# Side-chain chemistry at the interface of a minibinder and a RelE/ParE toxin

## The site

A surface that mixes hydrocarbon with charge poses a double problem: a binder must cover the nonpolar groups without stranding the charged ones away from water. The target here, a type II toxin-antitoxin system RelE/ParE family toxin from the Parcubacteria group, presents such a surface where its helices meet a strand.

Target sequence: MLWDYRLARRVFRNLKKFPKKEQERVFDVLEKMKEDPFLGDIVKIGGEDNVWRKRVGSYRIKYRLWADEKIIDIYDVERRTNSTY

The starting design is a 66-residue minibinder that approaches the site with its first and third helices.

Starting sequence: QEEERRQERAVFLLALELGDGDYENKEEFKRAFIRIYKKNAKKWSEKTKRLFFRFYLYILEEFEEQ

Predicted complex (target, then binder):
Amino acid sequence: MLWDYRLARRVFRNLKKFPKKEQERVFDVLEKMKEDPFLGDIVKIGGEDNVWRKRVGSYRIKYRLWADEKIIDIYDVERRTNSTY
Amino acid sequence: QEEERRQERAVFLLALELGDGDYENKEEFKRAFIRIYKKNAKKWSEKTKRLFFRFYLYILEEFEEQ
């Protein structure tokens, strides 16, 4: 079962700020998501219809799934700079 | 296979550079994309060419949402 991802422009801008090695790692993760967007360290975001967050090392990928179309709508990628607890 | 994946990663990084640029209009973006495509496409596999074009369309679509 193969999905296809789309990237919001904000994702391009945010990723550009990461070191190139991390940019490549994100690409590898996106390509694996085409096979199964539910693998790995994921949580469903409450209050939203079929919206998820995937944790990859120090960054988070936020995406919406359109199951009928088999589309992964990647709308944000952010680096976690969390100093809490 | 590993060489093709390396090309795909490089294409992704190129797409990030293009998407982060400051363009006055859609036409300036198109010209930048075409320049990069013409410069590099001969050494890319067909799969890599399609990937680069897909990223181009994602960015272009946002310009057309004006």

All structures and binding effects described here are computed, and none has been measured. Each candidate is made from the running best and compared with it.

## The two contact helices

The first candidate carries E8K/E17R. Binder Glu8 rests against target Phe27, while binder Glu17 forms salt bridges with target Lys16 and Lys20. Under these substitutions, predicted binding is worse. Both bridges disappear, and the new Lys8 and Arg17 lie near target Lys34 and Lys20, respectively. Replacing attraction with repulsion is a likely cause, although the two effects are not separated.

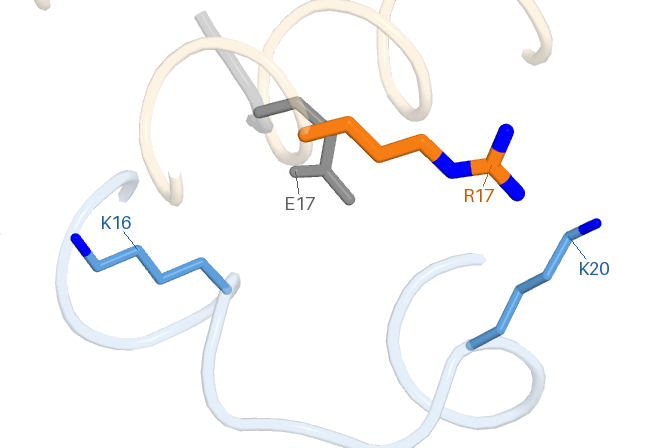
Binder substitution E17R, with the old side chain in gray, the new one in orange, and target Lys16 and Lys20 in blue. Here and below, any dashes link polar atoms that lie close in one sampled model; the discussion ignores those that don't recur across predictions.

G19W/Y58W alters binder Gly19, whose backbone hydrogen-bonds to target Arg9, and binder Tyr58, which touches target Tyr5 and Arg6 and bonds to the Tyr5 backbone. The variant is predicted to associate about as readily as the running best and is not kept. Both hydrogen bonds go, but binder Trp19 reaches target Phe12 and binder Trp58 retains the strand packing, so gains and losses may cancel.

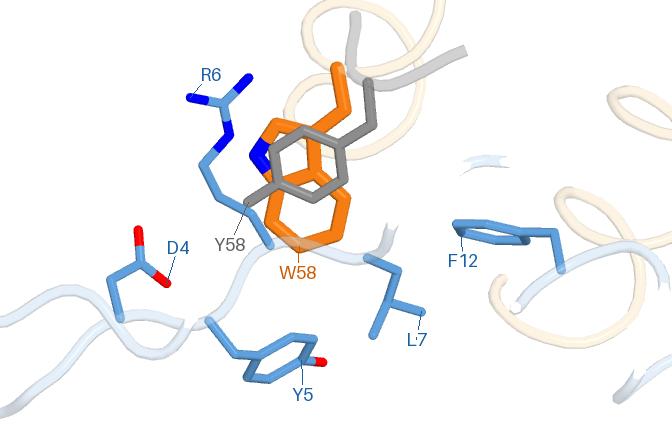
Y58W beside target Asp4, Tyr5, Arg6, Leu7 and Phe12.

In F12Y/F55M, the original residues are binder Phe12, set among target Leu7, Leu15, Phe27 and Leu30, and binder Phe55, against target Tyr5 and Leu7. With this modification, predicted affinity falls. The binder shifts: its Tyr12 loses target Leu15 and Leu30, and its Met55 meets target Phe12 instead of the strand. A hydroxyl among leucines, the loss of a flat ring, or both may be responsible.

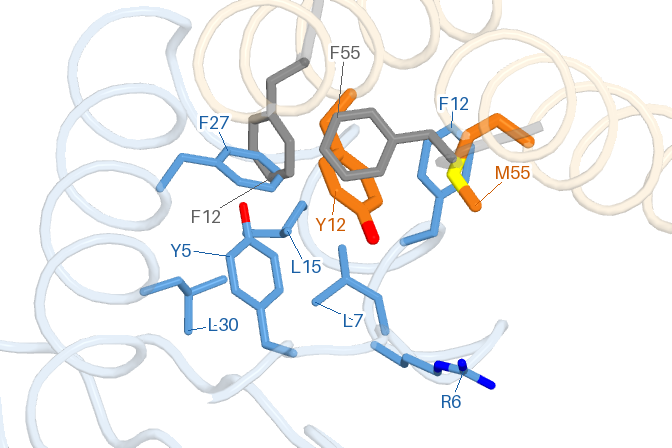
F12Y/F55M among target Tyr5, Leu7, Phe12, Leu15, Phe27 and Leu30.

R9W/L16F replaces binder Arg9, which lies along target Glu24 and Phe27 and pairs with Asp28, and binder Leu16, which touches target Phe12, Leu15 and Gln23. The predicted advantage goes to the running best by a wide margin. No reliable bound arrangement emerges, so a lost salt bridge and crowding at position 16 remain conjectures.

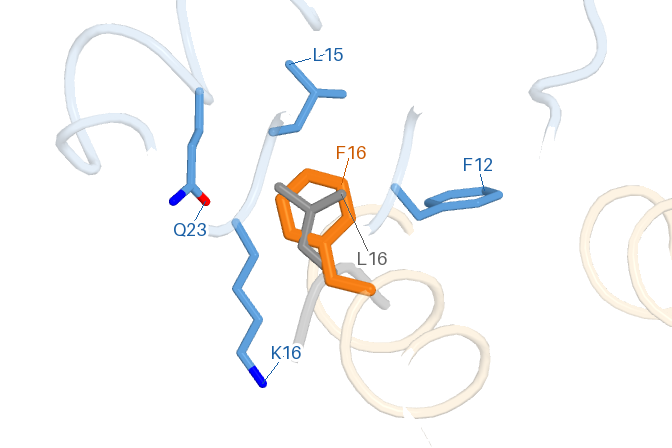
L16F with target Phe12, Leu15, Lys16 and Gln23.

L16R/L51V changes the same leucine along with binder Leu51, a neighbor of target Phe27. Applied to this binder, the pair yields a far looser predicted complex, again without a dependable geometry. Arginine would bring positive charge to a largely nonpolar patch near target Lys16, and valine is shorter and less suited to a helix than leucine. Either could contribute.

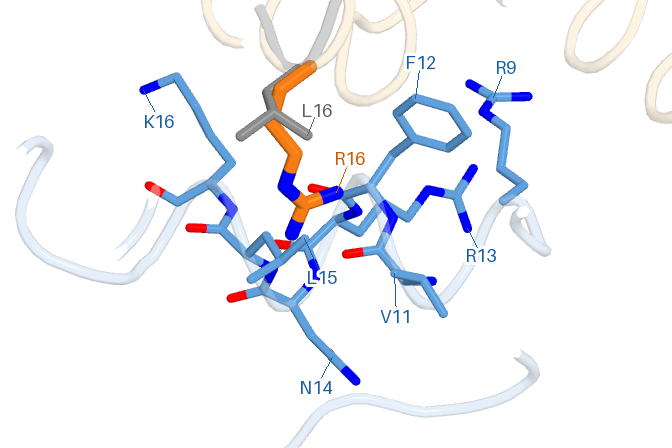
L16R, laid onto the earlier design's pose, with target residues including Arg9, Phe12, Arg13, Leu15 and Lys16.

D22E/R54K involves binder Asp22, a loop residue without lasting target contact, and binder Arg54, which pairs with target Asp4 near target Lys34. The prediction is a better binder, and it becomes the running best. Binder Glu22 remains off the interface, while Lys54 keeps the same salt bridge and the same positive neighbor. The contacts do not explain the gain.

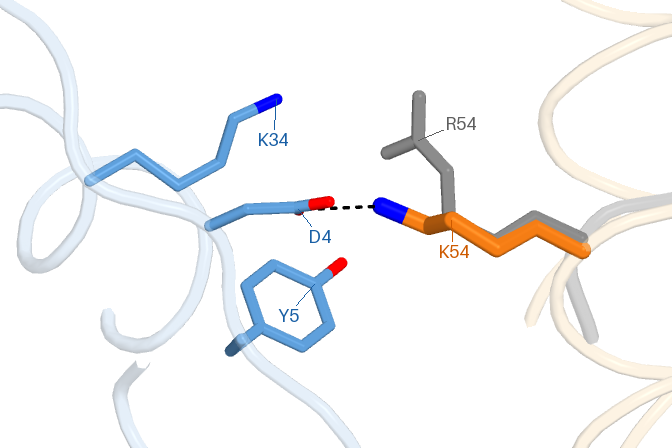
R54K with target Asp4, Tyr5 and Lys34.

R9I/I59V replaces binder Arg9, the partner of target Asp28, and binder Ile59, which touches target Arg9 and Phe12. Under this pair, computed binding is far worse. Binder Ile9 still meets target Glu24 and Phe27 but cannot form the salt bridge, and binder Val59 reaches only target Phe12. Lost charge pairing and thinner packing are both plausible causes.

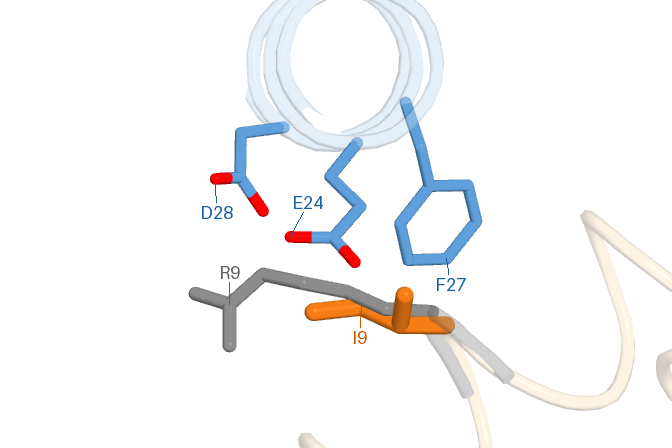
R9I with target Glu24, Phe27 and Asp28.

## Around the third helix and the target strand

F55E/I59E acts on binder Phe55, now against target Tyr5, Leu7 and Phe12, and binder Ile59, against target Arg9 and Phe12. The variant is predicted to associate far less readily than the running best. Its placement is uncertain, but the cost of burying carboxylates against nonpolar side chains offers a likely explanation.

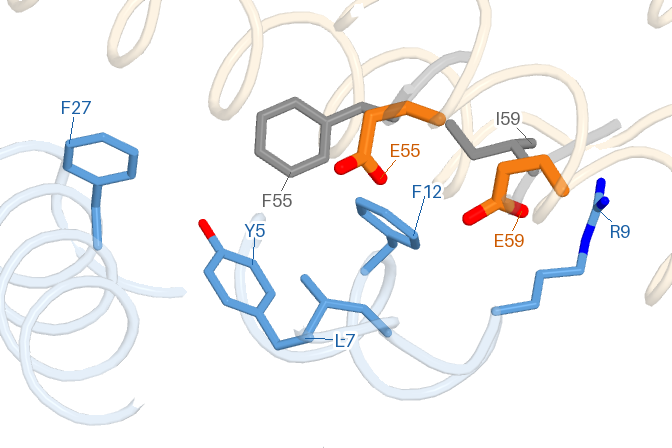
F55E/I59E with target Tyr5, Leu7, Arg9, Phe12 and Phe27.

E8K/E62D modifies binder Glu8, which touches target Phe27 near Glu31, and binder Glu62, which lies against target Arg9. Through these substitutions, modelled affinity falls. Binder Lys8 keeps the ring contact and Asp62 gains a salt bridge to target Arg9, while binder Leu13 loses target Lys20. These contacts give no clear reason, and an added salt bridge evidently does not guarantee a better prediction.

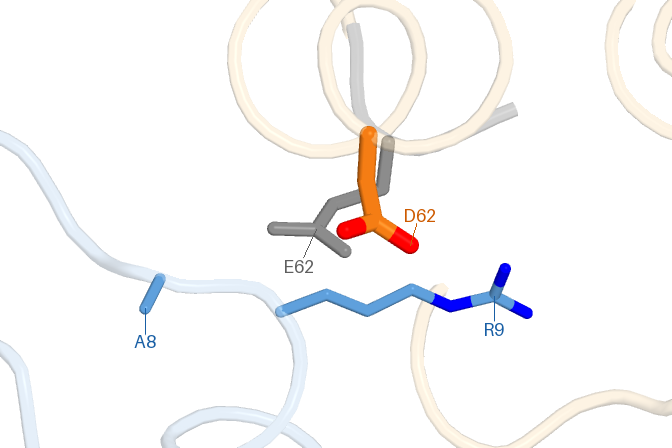
E62D beside target Ala8 and Arg9.

Y58N replaces the binder tyrosine that bonds to the backbone of target Tyr5 and now touches target Arg6 and Phe12. Against the running best, the predicted advantage goes to the variant, which is carried forward. Binder Asn58 keeps both packing contacts and bonds to the backbone of target Leu7. Binder Lys54 takes over the Tyr5 backbone, and the backbone of binder Gly21 bonds to target Arg9. The smaller side chain may let the helix satisfy the strand's polar groups more fully.

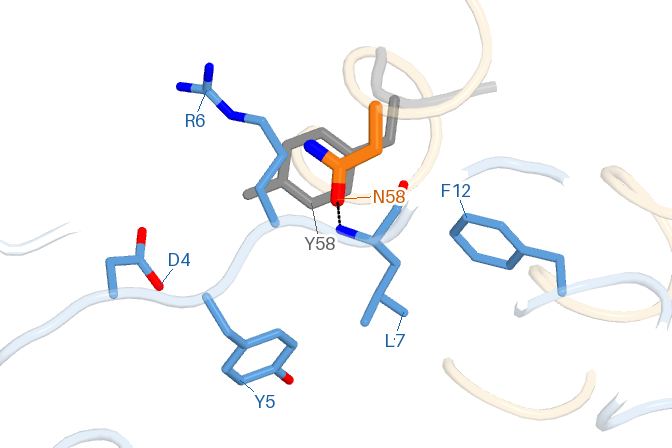
Y58N beside target Asp4, Tyr5, Arg6, Leu7 and Phe12.

F33Y/F63V changes binder Phe33, in the second helix and without a steady target partner, and binder Phe63, a loop residue that only grazes target Arg9. The pair yields a tighter predicted binder, which becomes the running best. Tyr33 likewise has no steady partner and Val63 remains marginal, so the contacts leave the improvement unexplained.

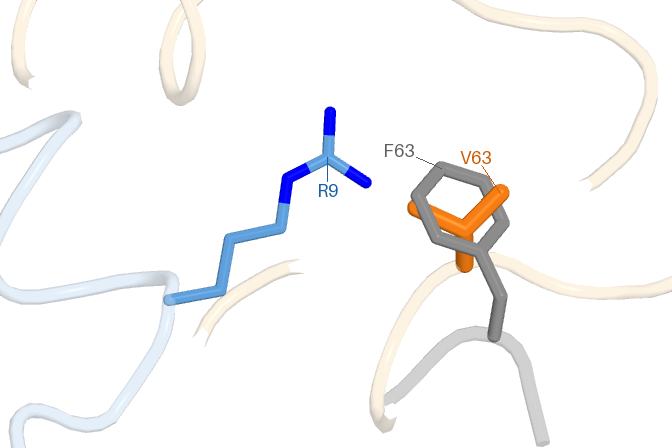
F63V near target Arg9.

L51P places proline where binder Leu51 meets target Phe27. The computed result is a far worse binder. Pro51 makes no lasting contact, and binder Lys54 loses its bond to the target Tyr5 backbone. Proline lacks the amide hydrogen used in helical bonding, so it may distort the third helix as well as remove a nonpolar contact.

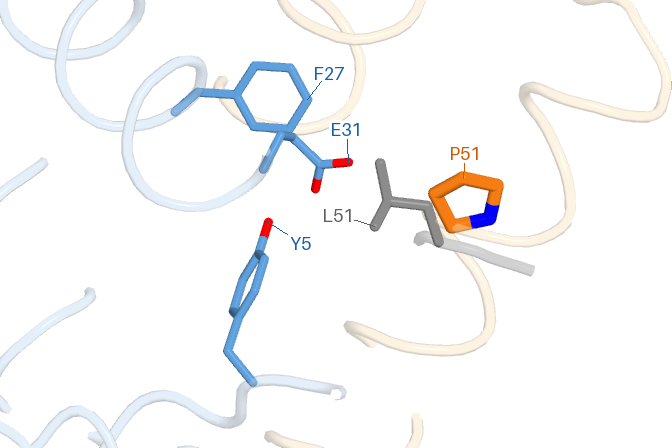
L51P with target Tyr5, Phe27 and Glu31.

## The end of the first helix

L16Q alters binder Leu16, now surrounded by target Phe12, Leu15, Lys16 and Gln23. Under this substitution, predicted binding is worse. Binder Gln16 gains a hydrogen bond to target Gln23, and binder Asp20 pairs with target Lys16, but binder Asn58 loses target Phe12. The new polar contacts apparently fail to repay the loss of leucine's hydrocarbon surface.

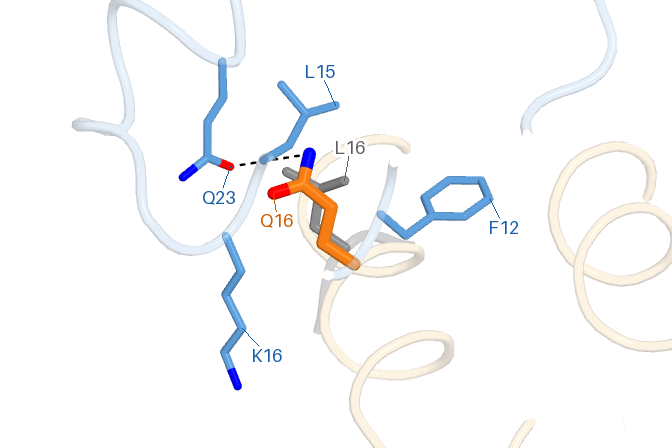
L16Q among target Phe12, Leu15, Lys16 and Gln23.

D20A removes the carboxylate of binder Asp20, which touches target Lys16 without a salt bridge. The variant is expected to associate about as readily as the running best, which stays in place. Binder Ala20 touches target Arg13 and Lys16, suggesting that a methyl group suffices here.

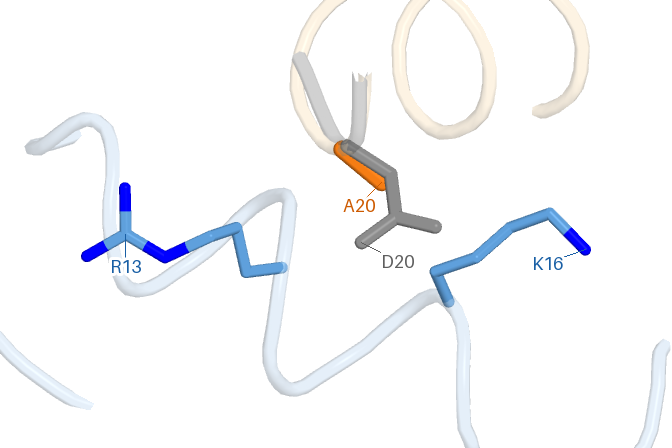
D20A with target Arg13 and Lys16.

E8K/D20A combines that substitution with a charge reversal at binder Glu8, beside target Phe27 and Glu31. With both changes, predicted affinity holds steady, and neither is retained. Binder Lys8 keeps target Phe27, and binder Ala20 keeps target Lys16. Since D20A alone is also neutral, relieving the repulsion from target Glu31 seems to bring little net benefit.

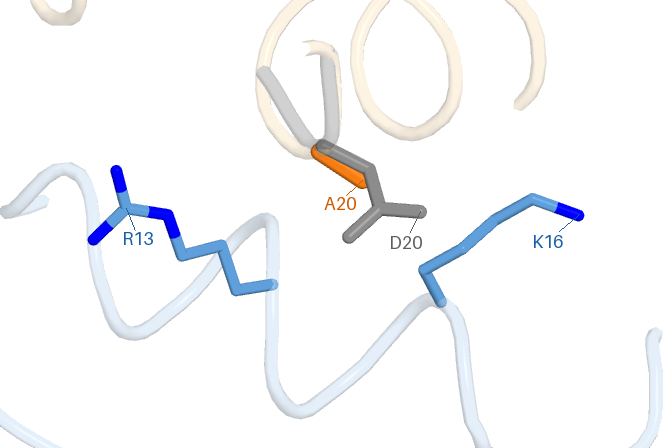
D20A in the E8K/D20A candidate, with target Arg13 and Lys16.

## Between the helical face and the strand

E17P/N58Q replaces binder Glu17, paired with target Lys16, and binder Asn58, which touches target Arg6 and Phe12 and bonds to the Leu7 backbone. The computed comparison favors the running best. Binder Pro17 forms no salt bridge, and Gln58 keeps the backbone bond but loses target Phe12. The missing charge, helical strain from proline or the longer amide could each contribute.

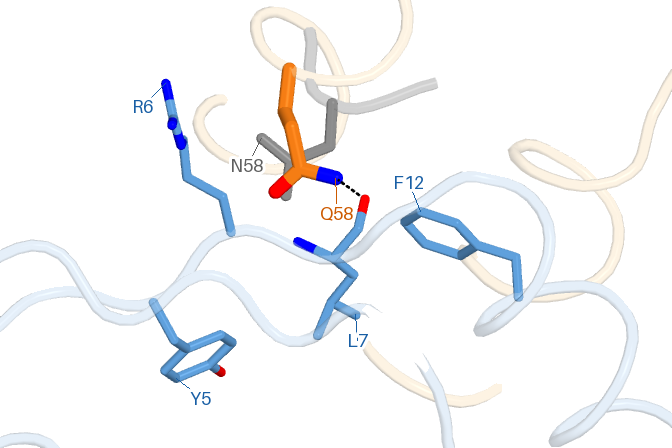
N58Q with target Tyr5, Arg6, Leu7 and Phe12.

I59W enlarges binder Ile59, which sits against target Arg9 and Phe12. Applied alone, it yields a far looser binder in the prediction. Trp59 keeps target Phe12 and bonds to the target Leu7 backbone, but binder Ala15, Lys54 and Phe55 lose their packing against target Phe12, Tyr5 and Leu7, respectively. The indole probably takes up too much room for its neighbors to stay seated.

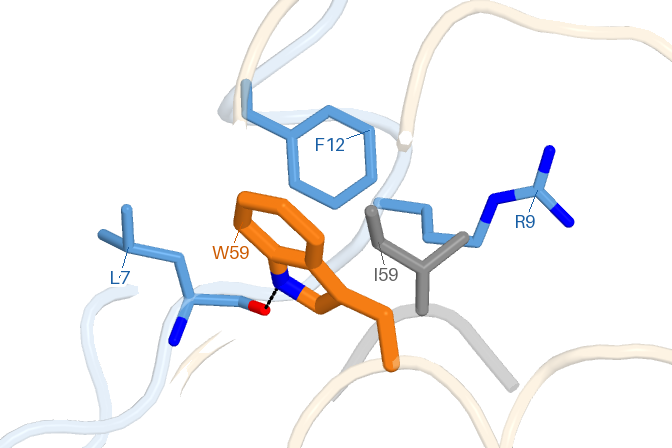
I59W with target Leu7, Arg9 and Phe12.

F53E puts a charge at binder Phe53, a third-helix residue with no persistent target contact. The prediction is essentially no change in binding, and the substitution is not kept. Glu53 also stays clear of the target, which probably explains the tolerance.

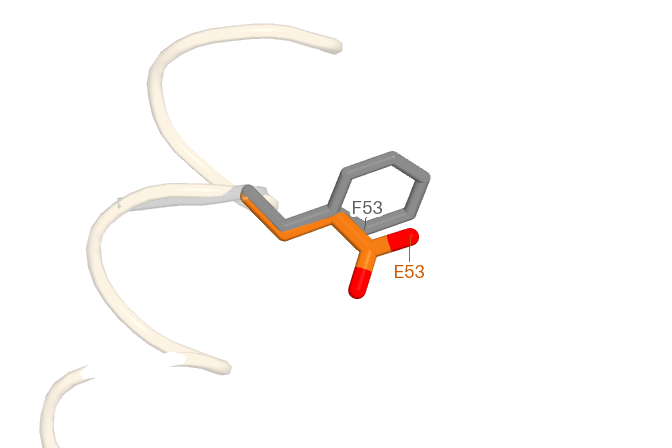
F53E, with no target residue close enough to be drawn.

E8K/E17D changes binder Glu8, against target Phe27, and shortens binder Glu17, the partner of target Lys16. Under this pair, predicted binding is about the same, and the running best stands. Binder Lys8 keeps its ring contact and Asp17 keeps the salt bridge. The contrast with E8K/E17R suggests that charge matters more than length at position 17, although the two candidates have different parents.

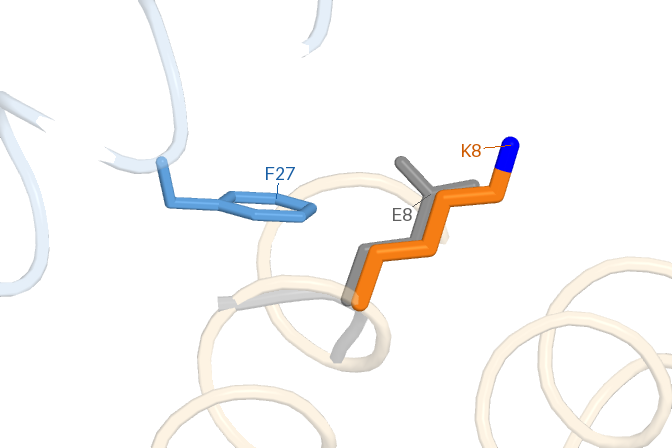
E8K beside target Phe27.

## The interface as a whole

The best design carries D22E/F33Y/R54K/Y58N/F63V. It is predicted to bind far better than the starting design, and its interface is modelled with confidence.

Final sequence: QEEERRQERAVFLLALELGDGEYENKEEFKRAYIRIYKKNAKKWSEKTKRLFFKFYLNILEEVEEQ

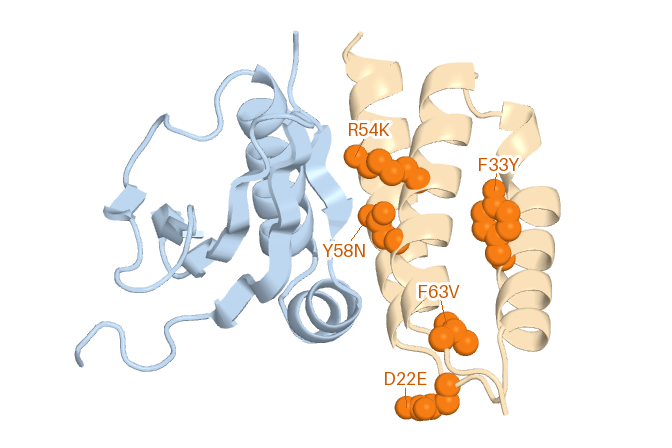
The final complex, with the target in pale blue, the binder in pale orange and the side chains that differ from the start as orange spheres.

The predictions favor a nonpolar center of closely fitted side chains. Binder Phe12 covers target Leu15, Phe27 and Leu30, with binder Leu51 also against Phe27. Binder Leu16, Phe55 and Ile59 surround target Phe12, and Phe55 extends to target Tyr5 and Leu7. Every candidate that alters one of these five binder residues is predicted to bind less well. Single substitutions argue specifically against a polar amide at 16, proline at 51 and a bulky indole at 59.

Around that center, the favored designs keep complementary charges: binder Arg9 for target Asp28, an acidic residue at 17 for target Lys16, and binder Lys54 for target Asp4, although this evidence comes from paired substitutions. At binder position 58, asparagine bonded to the strand backbone is preferred to tyrosine. Binder positions 8, 20 and 53 appear more permissive. Overall, the predictions favor preserving the nonpolar fit and its bordering charge pairs, and avoiding new hydrogen bonds or salt bridges that come at the expense of that fit.